Designing a minibinder against YfiR

The target is the negative regulator YfiR of Pseudomonas aeruginosa.

Target sequence: MPSLPTLQPLDLYRRTLACLVLAVSCLGGGGLWADDARTSIEQRSNAVSQVLLGIFSYVRWPKEPAVLQLCVVGPTEYADGLLRGMVQANGRRVHAERRAVDNPDLGTLCNVIYLGVVDERERQQVFRSLAGHPVLSISERGTECSVGSMFCLNVGGPRITFEANLDSIARSGVRVHPSVLKLARRQATP

Starting binder, the first template: MAERYLEEPDNPDLDELAALGRSGDSKIRLDVDGDEIAVLVVFRENGEPYAEVLELDEDGPDDDYRVTRARISPEEFERLLAQ

Folding the sequences together gives this model.
Amino acid sequence: MPSLPTLQPLDLYRRTLACLVLAVSCLGGGGLWADDARTSIEQRSNAVSQVLLGIFSYVRWPKEPAVLQLCVVGPTEYADGLLRGMVQANGRRVHAERRAVDNPDLGTLCNVIYLGVVDERERQQVFRSLAGHPVLSISERGTECSVGSMFCLNVGGPRITFEANLDSIARSGVRVHPSVLKLARRQATP
Amino acid sequence: MAERYLEEPDNPDLDELAALGRSGDSKIRLDVDGDEIAVLVVFRENGEPYAEVLELDEDGPDDDYRVTRARISPEEFERLLAQ
């Protein structure tokens, strides 16, 4: 005999109370939890922006653009600060925009690539589109920095650090001042 | 280490230094020891083995780095290349 689940009044009260407790816990704990998580993401996003501005100050393009074009490519966690735009210390505006992984024109559209989480095929596709173009490449994270971006961030710890890929730097078409290696050891304070 | 022999009229940028390490008979290495940061490149030029070292102090000014190129022995070259 098919029966709808018969709820006793106490069972309905317990379900309703559990929903209210979960809702109150979500609102109360979720409020504190959401504020803590949002604050951490915002702090890390601001620190990413500061690290990138630091890196940019050590990089020279063959023909310096009036506006530095920053392309955010692939899914990212900490790019919100970048996407709002930045201004370098010399007054040059940094314009940030999301671009598709499979955009064949990334090398001509972008002065900087900020690369999110991509698989091996996507990564190869991006770097093929950059080949022969003077583009600064930075990964938010990567499986291995030795195959791709010039700089690879580690955002997960208490401080943002990054590694430099010297082979990628040599192939990039941009000039990189050696003192960027000092910045790699400094940590942005969230 | 104490070998300072070739003057470079313009200090290379990091991309130029790293380009020396892209040949098939070369190697580039980043070394960090306390406040000292060094990039070592070993390579051959016209058949002769060289080491080029860029040195900077983490606490120093940005324009205070040195590049030194020295000819090294074939034995030293092979030892460095194998590392």

All structures here are predicted, and every binding outcome is computed from them rather than measured.

The first mutant changes binder aspartate 15 to threonine and aspartate 31 to glutamate. Asp15, in helix 1, lies against target Ile169 and Arg175 and hydrogen-bonds to the Val176 backbone; Asp31 makes no lasting contact. With these replacements, predicted binding improves. Thr15 adds a hydrogen bond to the target's Val174 backbone, a plausible cause, although the replacements are not tested separately. This mutant becomes the template.

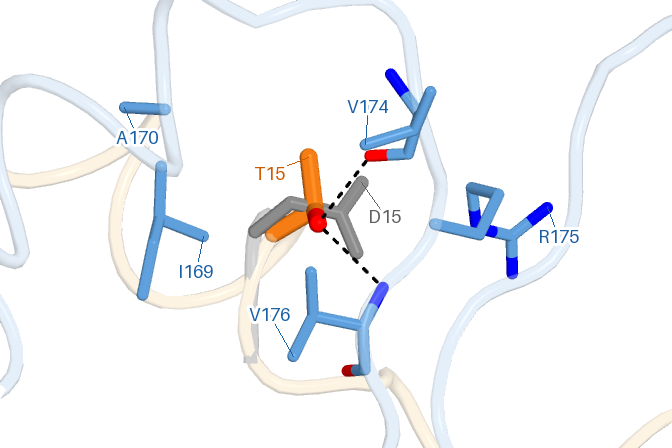
Aspartate 15 (gray) to threonine (orange), with target Ile169, Val174, Arg175 and Val176 in blue. Dashes in these pictures mark polar contacts in a single prediction; some don't hold up in repeat predictions, and the text doesn't count them.

The next mutant changes leucine 6 to valine, glutamate 52 to valine and glutamate 58 to alanine. Leu6 grazes target Arg60, Glu52 has no partner, and loop residue Glu58 forms a salt bridge with target Arg185. The predicted outcome is essentially unchanged affinity. The binder shifts and loses the bridge, which therefore seems dispensable.

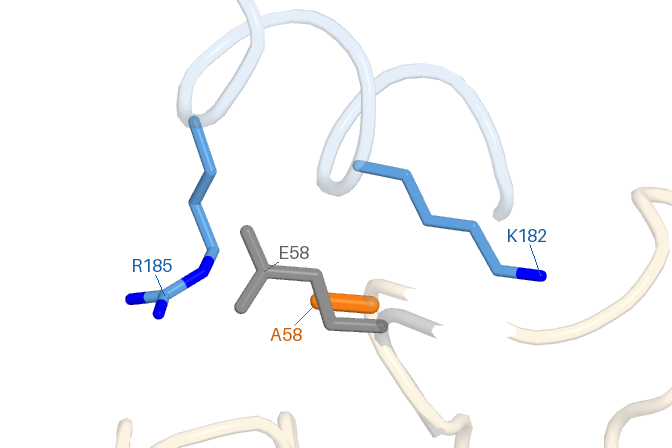
Glutamate 58 to alanine, beside target Lys182 and Arg185.

Glutamate 58 to alanine is now combined with glutamate 8 to arginine and proline 9 to aspartate. Glu8 pairs with target Arg175, while Pro9 has no partner. Carrying these, the binder is expected to attach about as firmly. In a shifted pose, Arg8 hydrogen-bonds to target His177, perhaps offsetting the lost salt bridges.

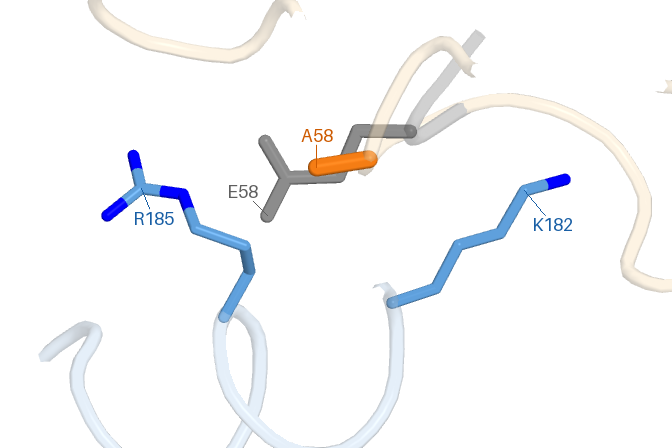
Glutamate 58 to alanine, with target Lys182 and Arg185.

Lysine 27 to serine alters a strand 1 residue with no lasting target contact. This variant is predicted to bind about as strongly. Ser27 likewise finds no partner, and the template stands.

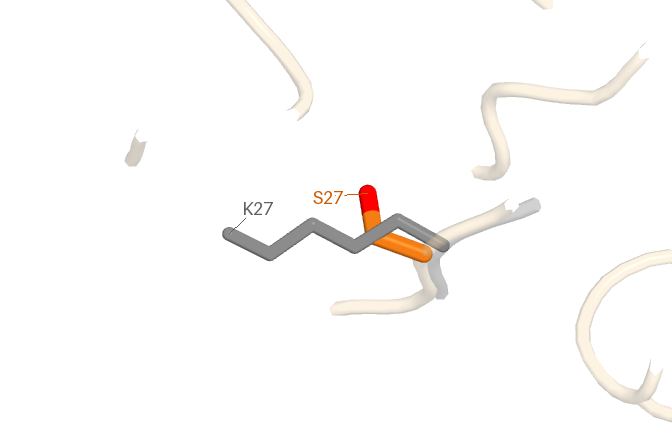
Lysine 27 to serine, with no target residue nearby.

Glutamate 3 to methionine, proline 9 to glutamine and threonine 15 to methionine come together. Glu3 brushes target Ala89, while Thr15 holds the Val174 and Val176 backbone. If these are introduced, predicted binding weakens greatly. No reliable complex emerges, possibly because methionine cannot supply threonine's side-chain hydrogen bonds.

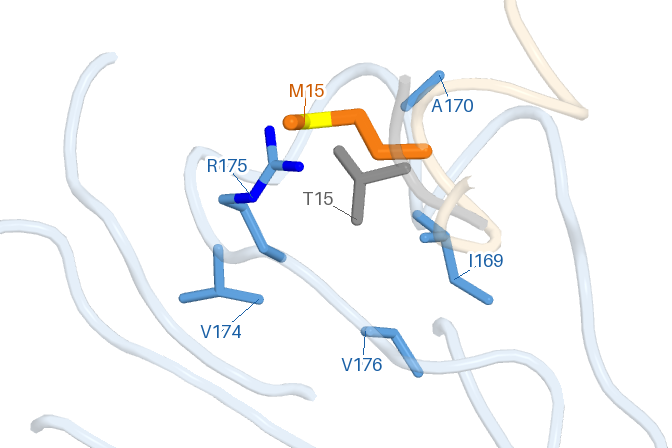
Threonine 15 to methionine, near target Ile169, Val174 and Val176.

Tyrosine 65 to isoleucine replaces a loop residue resting on target His177 and Pro178. The prediction is a loss of affinity. Ile65 touches both, but the binder shifts and its Glu16 loses a salt bridge to target Arg175. A flat aromatic side chain probably fits these rings better than a branched one.

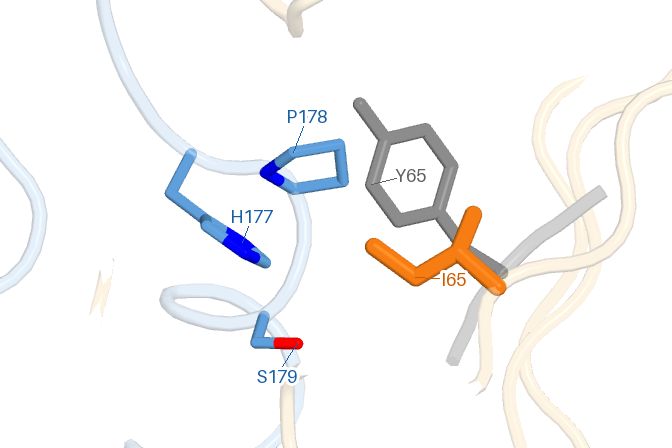
Tyrosine 65 to isoleucine, beside target His177, Pro178 and Ser179.

Leucine 6 to valine and glutamate 58 to alanine return with glutamate 36 to histidine. Only Glu58 engages the target appreciably, at Arg185 and Arg186. So altered, the binder is expected to attach more firmly. Val6 and Ala58 only graze the target and His36 has no partner, but binder Arg4 now reaches target Ser57 and Tyr58, so the benefit may be indirect. All three replacements enter the template.

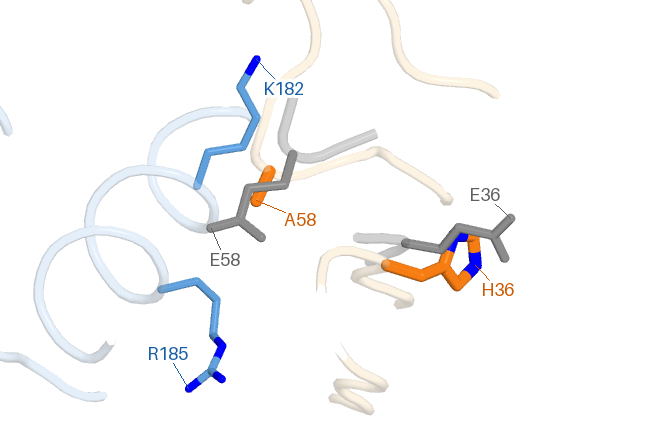
Glutamate 58 to alanine and glutamate 36 to histidine, with target Lys182 and Arg185.

The next mutant changes threonine 15 to serine, isoleucine 37 to glutamate and proline 61 to aspartate. Thr15 holds the target backbone, Ile37 in strand 2 covers target Leu181 and Lys182, and the Pro61 backbone bonds to that lysine. The variant is predicted to bind far less strongly. It cannot be placed reliably; a charge against the nonpolar leucine is one possible cause.

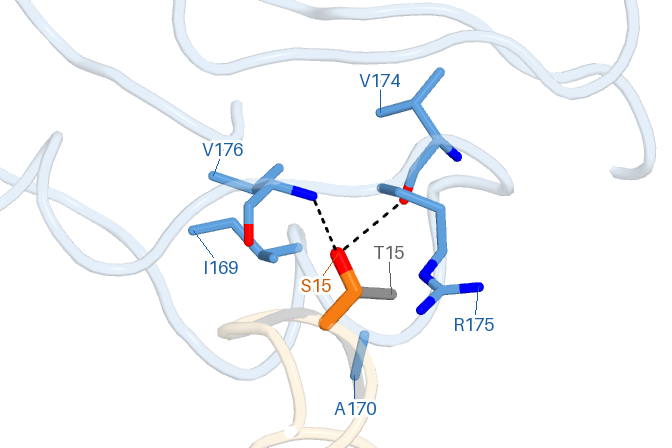
Threonine 15 to serine, near target Ile169, Val174 and Val176.

Proline 9 to aspartate, leucine 17 to valine and proline 74 to glutamate alter a loop, helix 1 and helix 2, at sites without lasting target contacts. When they are introduced, modelled binding improves. The new residues also lack partners, so their contacts offer no explanation. Elsewhere, binder Asp35 gains a salt bridge to target Arg185 and binder Val39 meets target Leu166, while Arg4 lets go of the target. This mutant becomes the template.

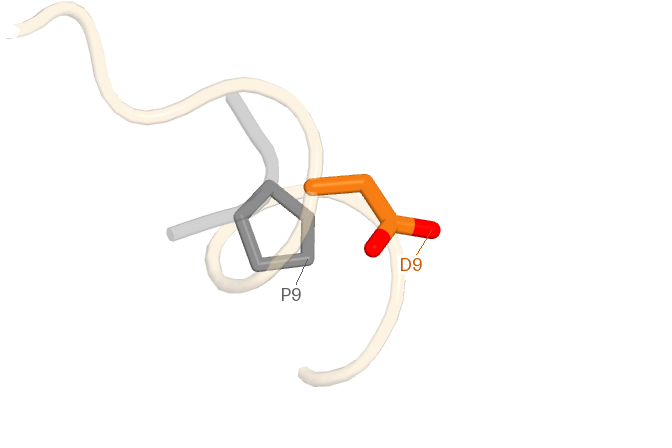
Proline 9 to aspartate, with no target residue nearby.

Glutamate 52 to valine is now made alone, at a strand 3 site without a target partner. The predicted outcome is a slight gain of affinity. Val52 makes no lasting contact either, but valine favors strands and may steady the fold. It joins the template.

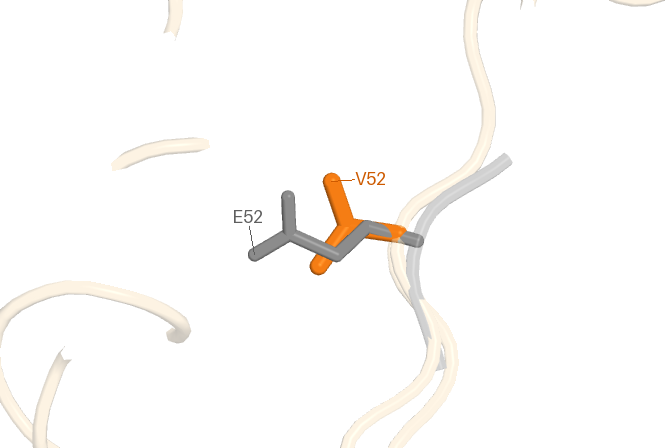
Glutamate 52 to valine, with no target residue nearby.

Leucine 56 to aspartate changes a strand 3 residue lying against target Ser179 and Lys182. Carrying it, the binder is expected to attach far less firmly. Asp56 forms a salt bridge with that lysine, but binder Leu14 and Glu16 lose target Pro178 and Arg175, respectively. A charge pair apparently cannot replace leucine's nonpolar bulk here.

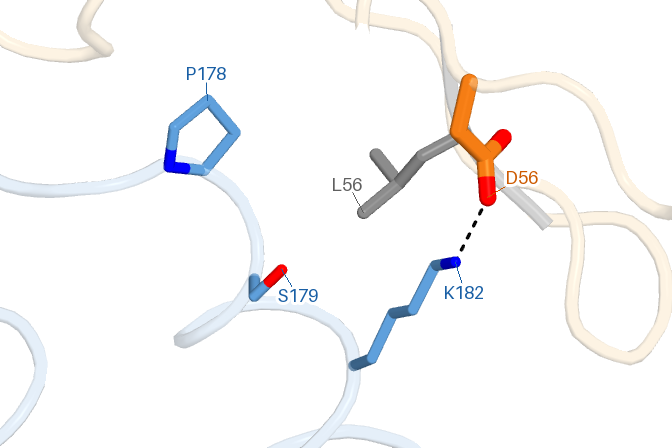
Leucine 56 to aspartate, beside target Pro178, Ser179 and Lys182.

Threonine 15 to serine is next paired with tyrosine 65 to aspartate. Thr15 leans on target Ile169 and Arg175, and Tyr65 on target His177 and Pro178. This variant is predicted to bind much less strongly. Ser15 keeps the hydrogen bonds but loses the packing, and Asp65 leaves the rings for target Lys182. Either loss could be responsible.

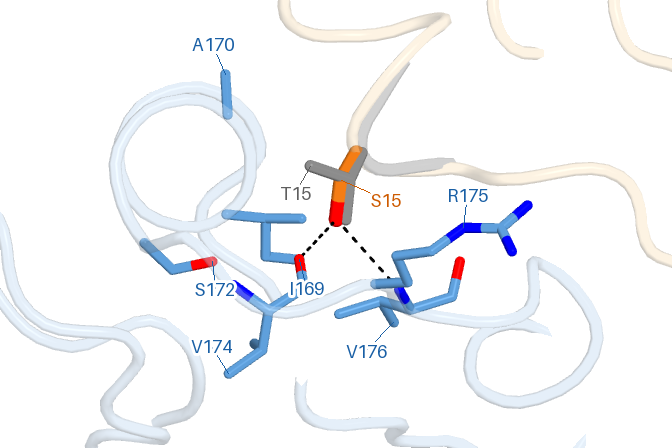
Threonine 15 to serine, with target Ile169, Val174, Arg175 and Val176.

Another mutant changes aspartate 13 to glutamine and alanine 18 to isoleucine. Loop residue Asp13 pairs with target Arg175, and Ala18 in helix 1 sits against target Leu166 and Ala170. With both replacements, predicted binding weakens sharply. Gln13 reaches target His177 and Pro178, and Ile18 reaches target Ile169. The lost salt bridge, or crowding beneath the helix, may outweigh these additions.

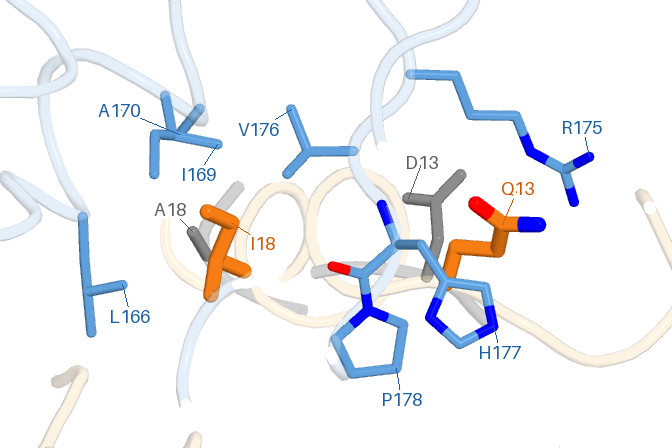
Aspartate 13 to glutamine and alanine 18 to isoleucine, near target Leu166, Ala170 and Arg175.

Glutamate 3 to aspartate and leucine 54 to serine accompany leucine 56 to aspartate. Glu3 has no partner, whereas the leucines cover target Pro178, Ser179 and Lys182. The prediction is a large loss of affinity. No dependable complex appears, consistent with the harm from Asp56 alone; the share due to Ser54 is unknown.

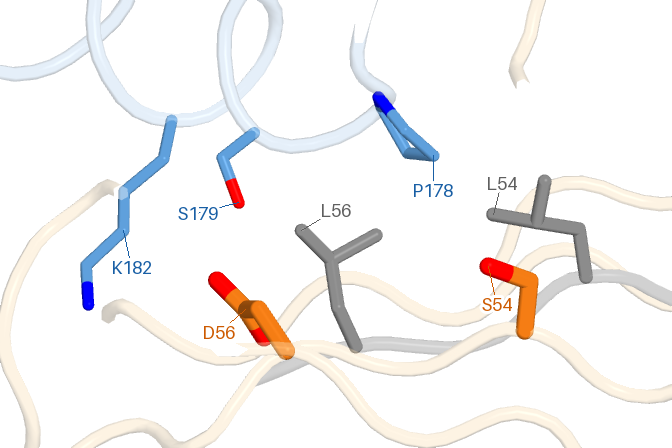
Leucine 56 to aspartate and leucine 54 to serine, beside target Pro178, Ser179 and Lys182.

Asparagine 11 to glutamine comes with threonine 15 to asparagine. Asn11 has no partner, while Thr15 combines packing with bonds to the target backbone. Carrying this pair, the binder is expected to attach less firmly. Gln11 merely brushes target Arg175. Asn15 adds hydrogen bonds to target Ser172 and the Ile169 backbone but loses the packing against Ile169, suggesting that extra polar bonds do not replace a close fit.

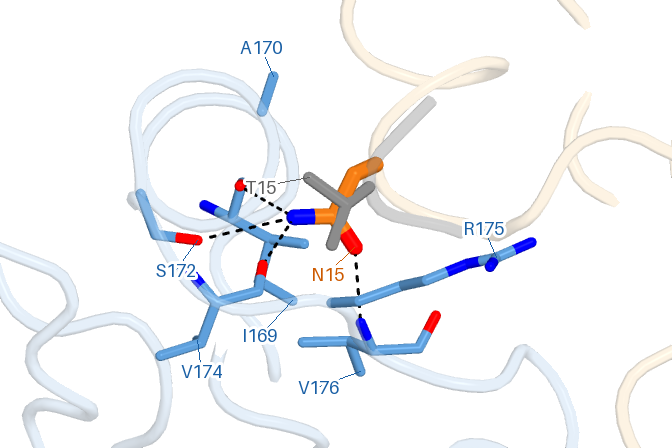
Threonine 15 to asparagine, near target Ile169, Ser172, Val174 and Val176.

Leucine 14 to phenylalanine, threonine 15 to tryptophan and arginine 22 to glutamine are made together. Beside Thr15, Leu14 nestles among target Leu166, Val176, Pro178 and Leu181; Arg22 rests on target Ala170 and Arg171. The variant is predicted to bind far less strongly. It finds no reliable placement, perhaps because the large rings keep helix 1 from the target backbone.

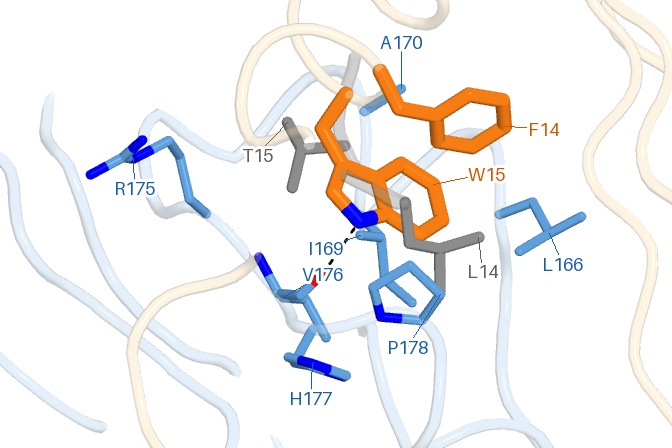
Threonine 15 to tryptophan and leucine 14 to phenylalanine, near target Leu166, Ile169, Val176 and Pro178.

Threonine 15 to aspartate is combined with serine 23 to arginine. Thr15 bonds to target Val174 and Val176, while Ser23 has no partner. If these are introduced, modelled binding weakens. Arg23 makes no lasting contact, and Asp15 gains a salt bridge to target Arg175 but loses the Val174 bond, again suggesting that this bond matters.

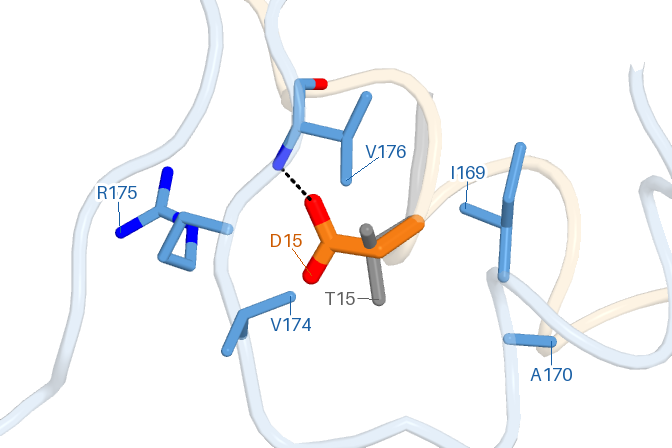
Threonine 15 to aspartate, with the old binder laid onto the new pose near target Val174, Arg175 and Val176.

The best design is the template completed by glutamate 52 to valine, and it is predicted to bind far better than the start. It also carries Val6, Asp9, Thr15, Val17, Glu31, His36, Ala58 and Glu74.

Final sequence: MAERYVEEDDNPDLTEVAALGRSGDSKIRLEVDGDHIAVLVVFRENGEPYAVVLELDADGPDDDYRVTRARISEEEFERLLAQ

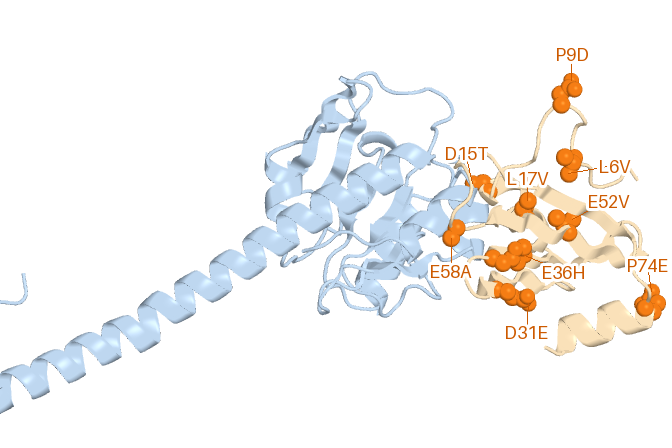
The final complex, with the target pale blue, the binder pale orange and side chains that differ from the start as orange spheres.

The predictions favor a binder whose first helix fits closely against target residues 166 to 178. Binder Leu14 fills a nonpolar patch and bonds backbone to backbone with target Val176. Position 15 appears to suit threonine, which alone among the residues tried packs against target Ile169 while bonding to both Val174 and Val176, although it is never varied in isolation. Nearby, the favored binder keeps a small Ala18, with acidic Asp13 and Glu16 facing target Arg175.

Along target residues 177 to 185, the predictions favor aromatic Tyr65 and nonpolar Leu56 on the binder, with less direct support for Ile37 and Leu54. Binder Asp62 and Asp35 supply charge partners for target Lys182 and Arg185. The models disfavor mutants that enlarge binder positions 14, 15 or 18, or that trade packing side chains for acidic ones, even when a new salt bridge results.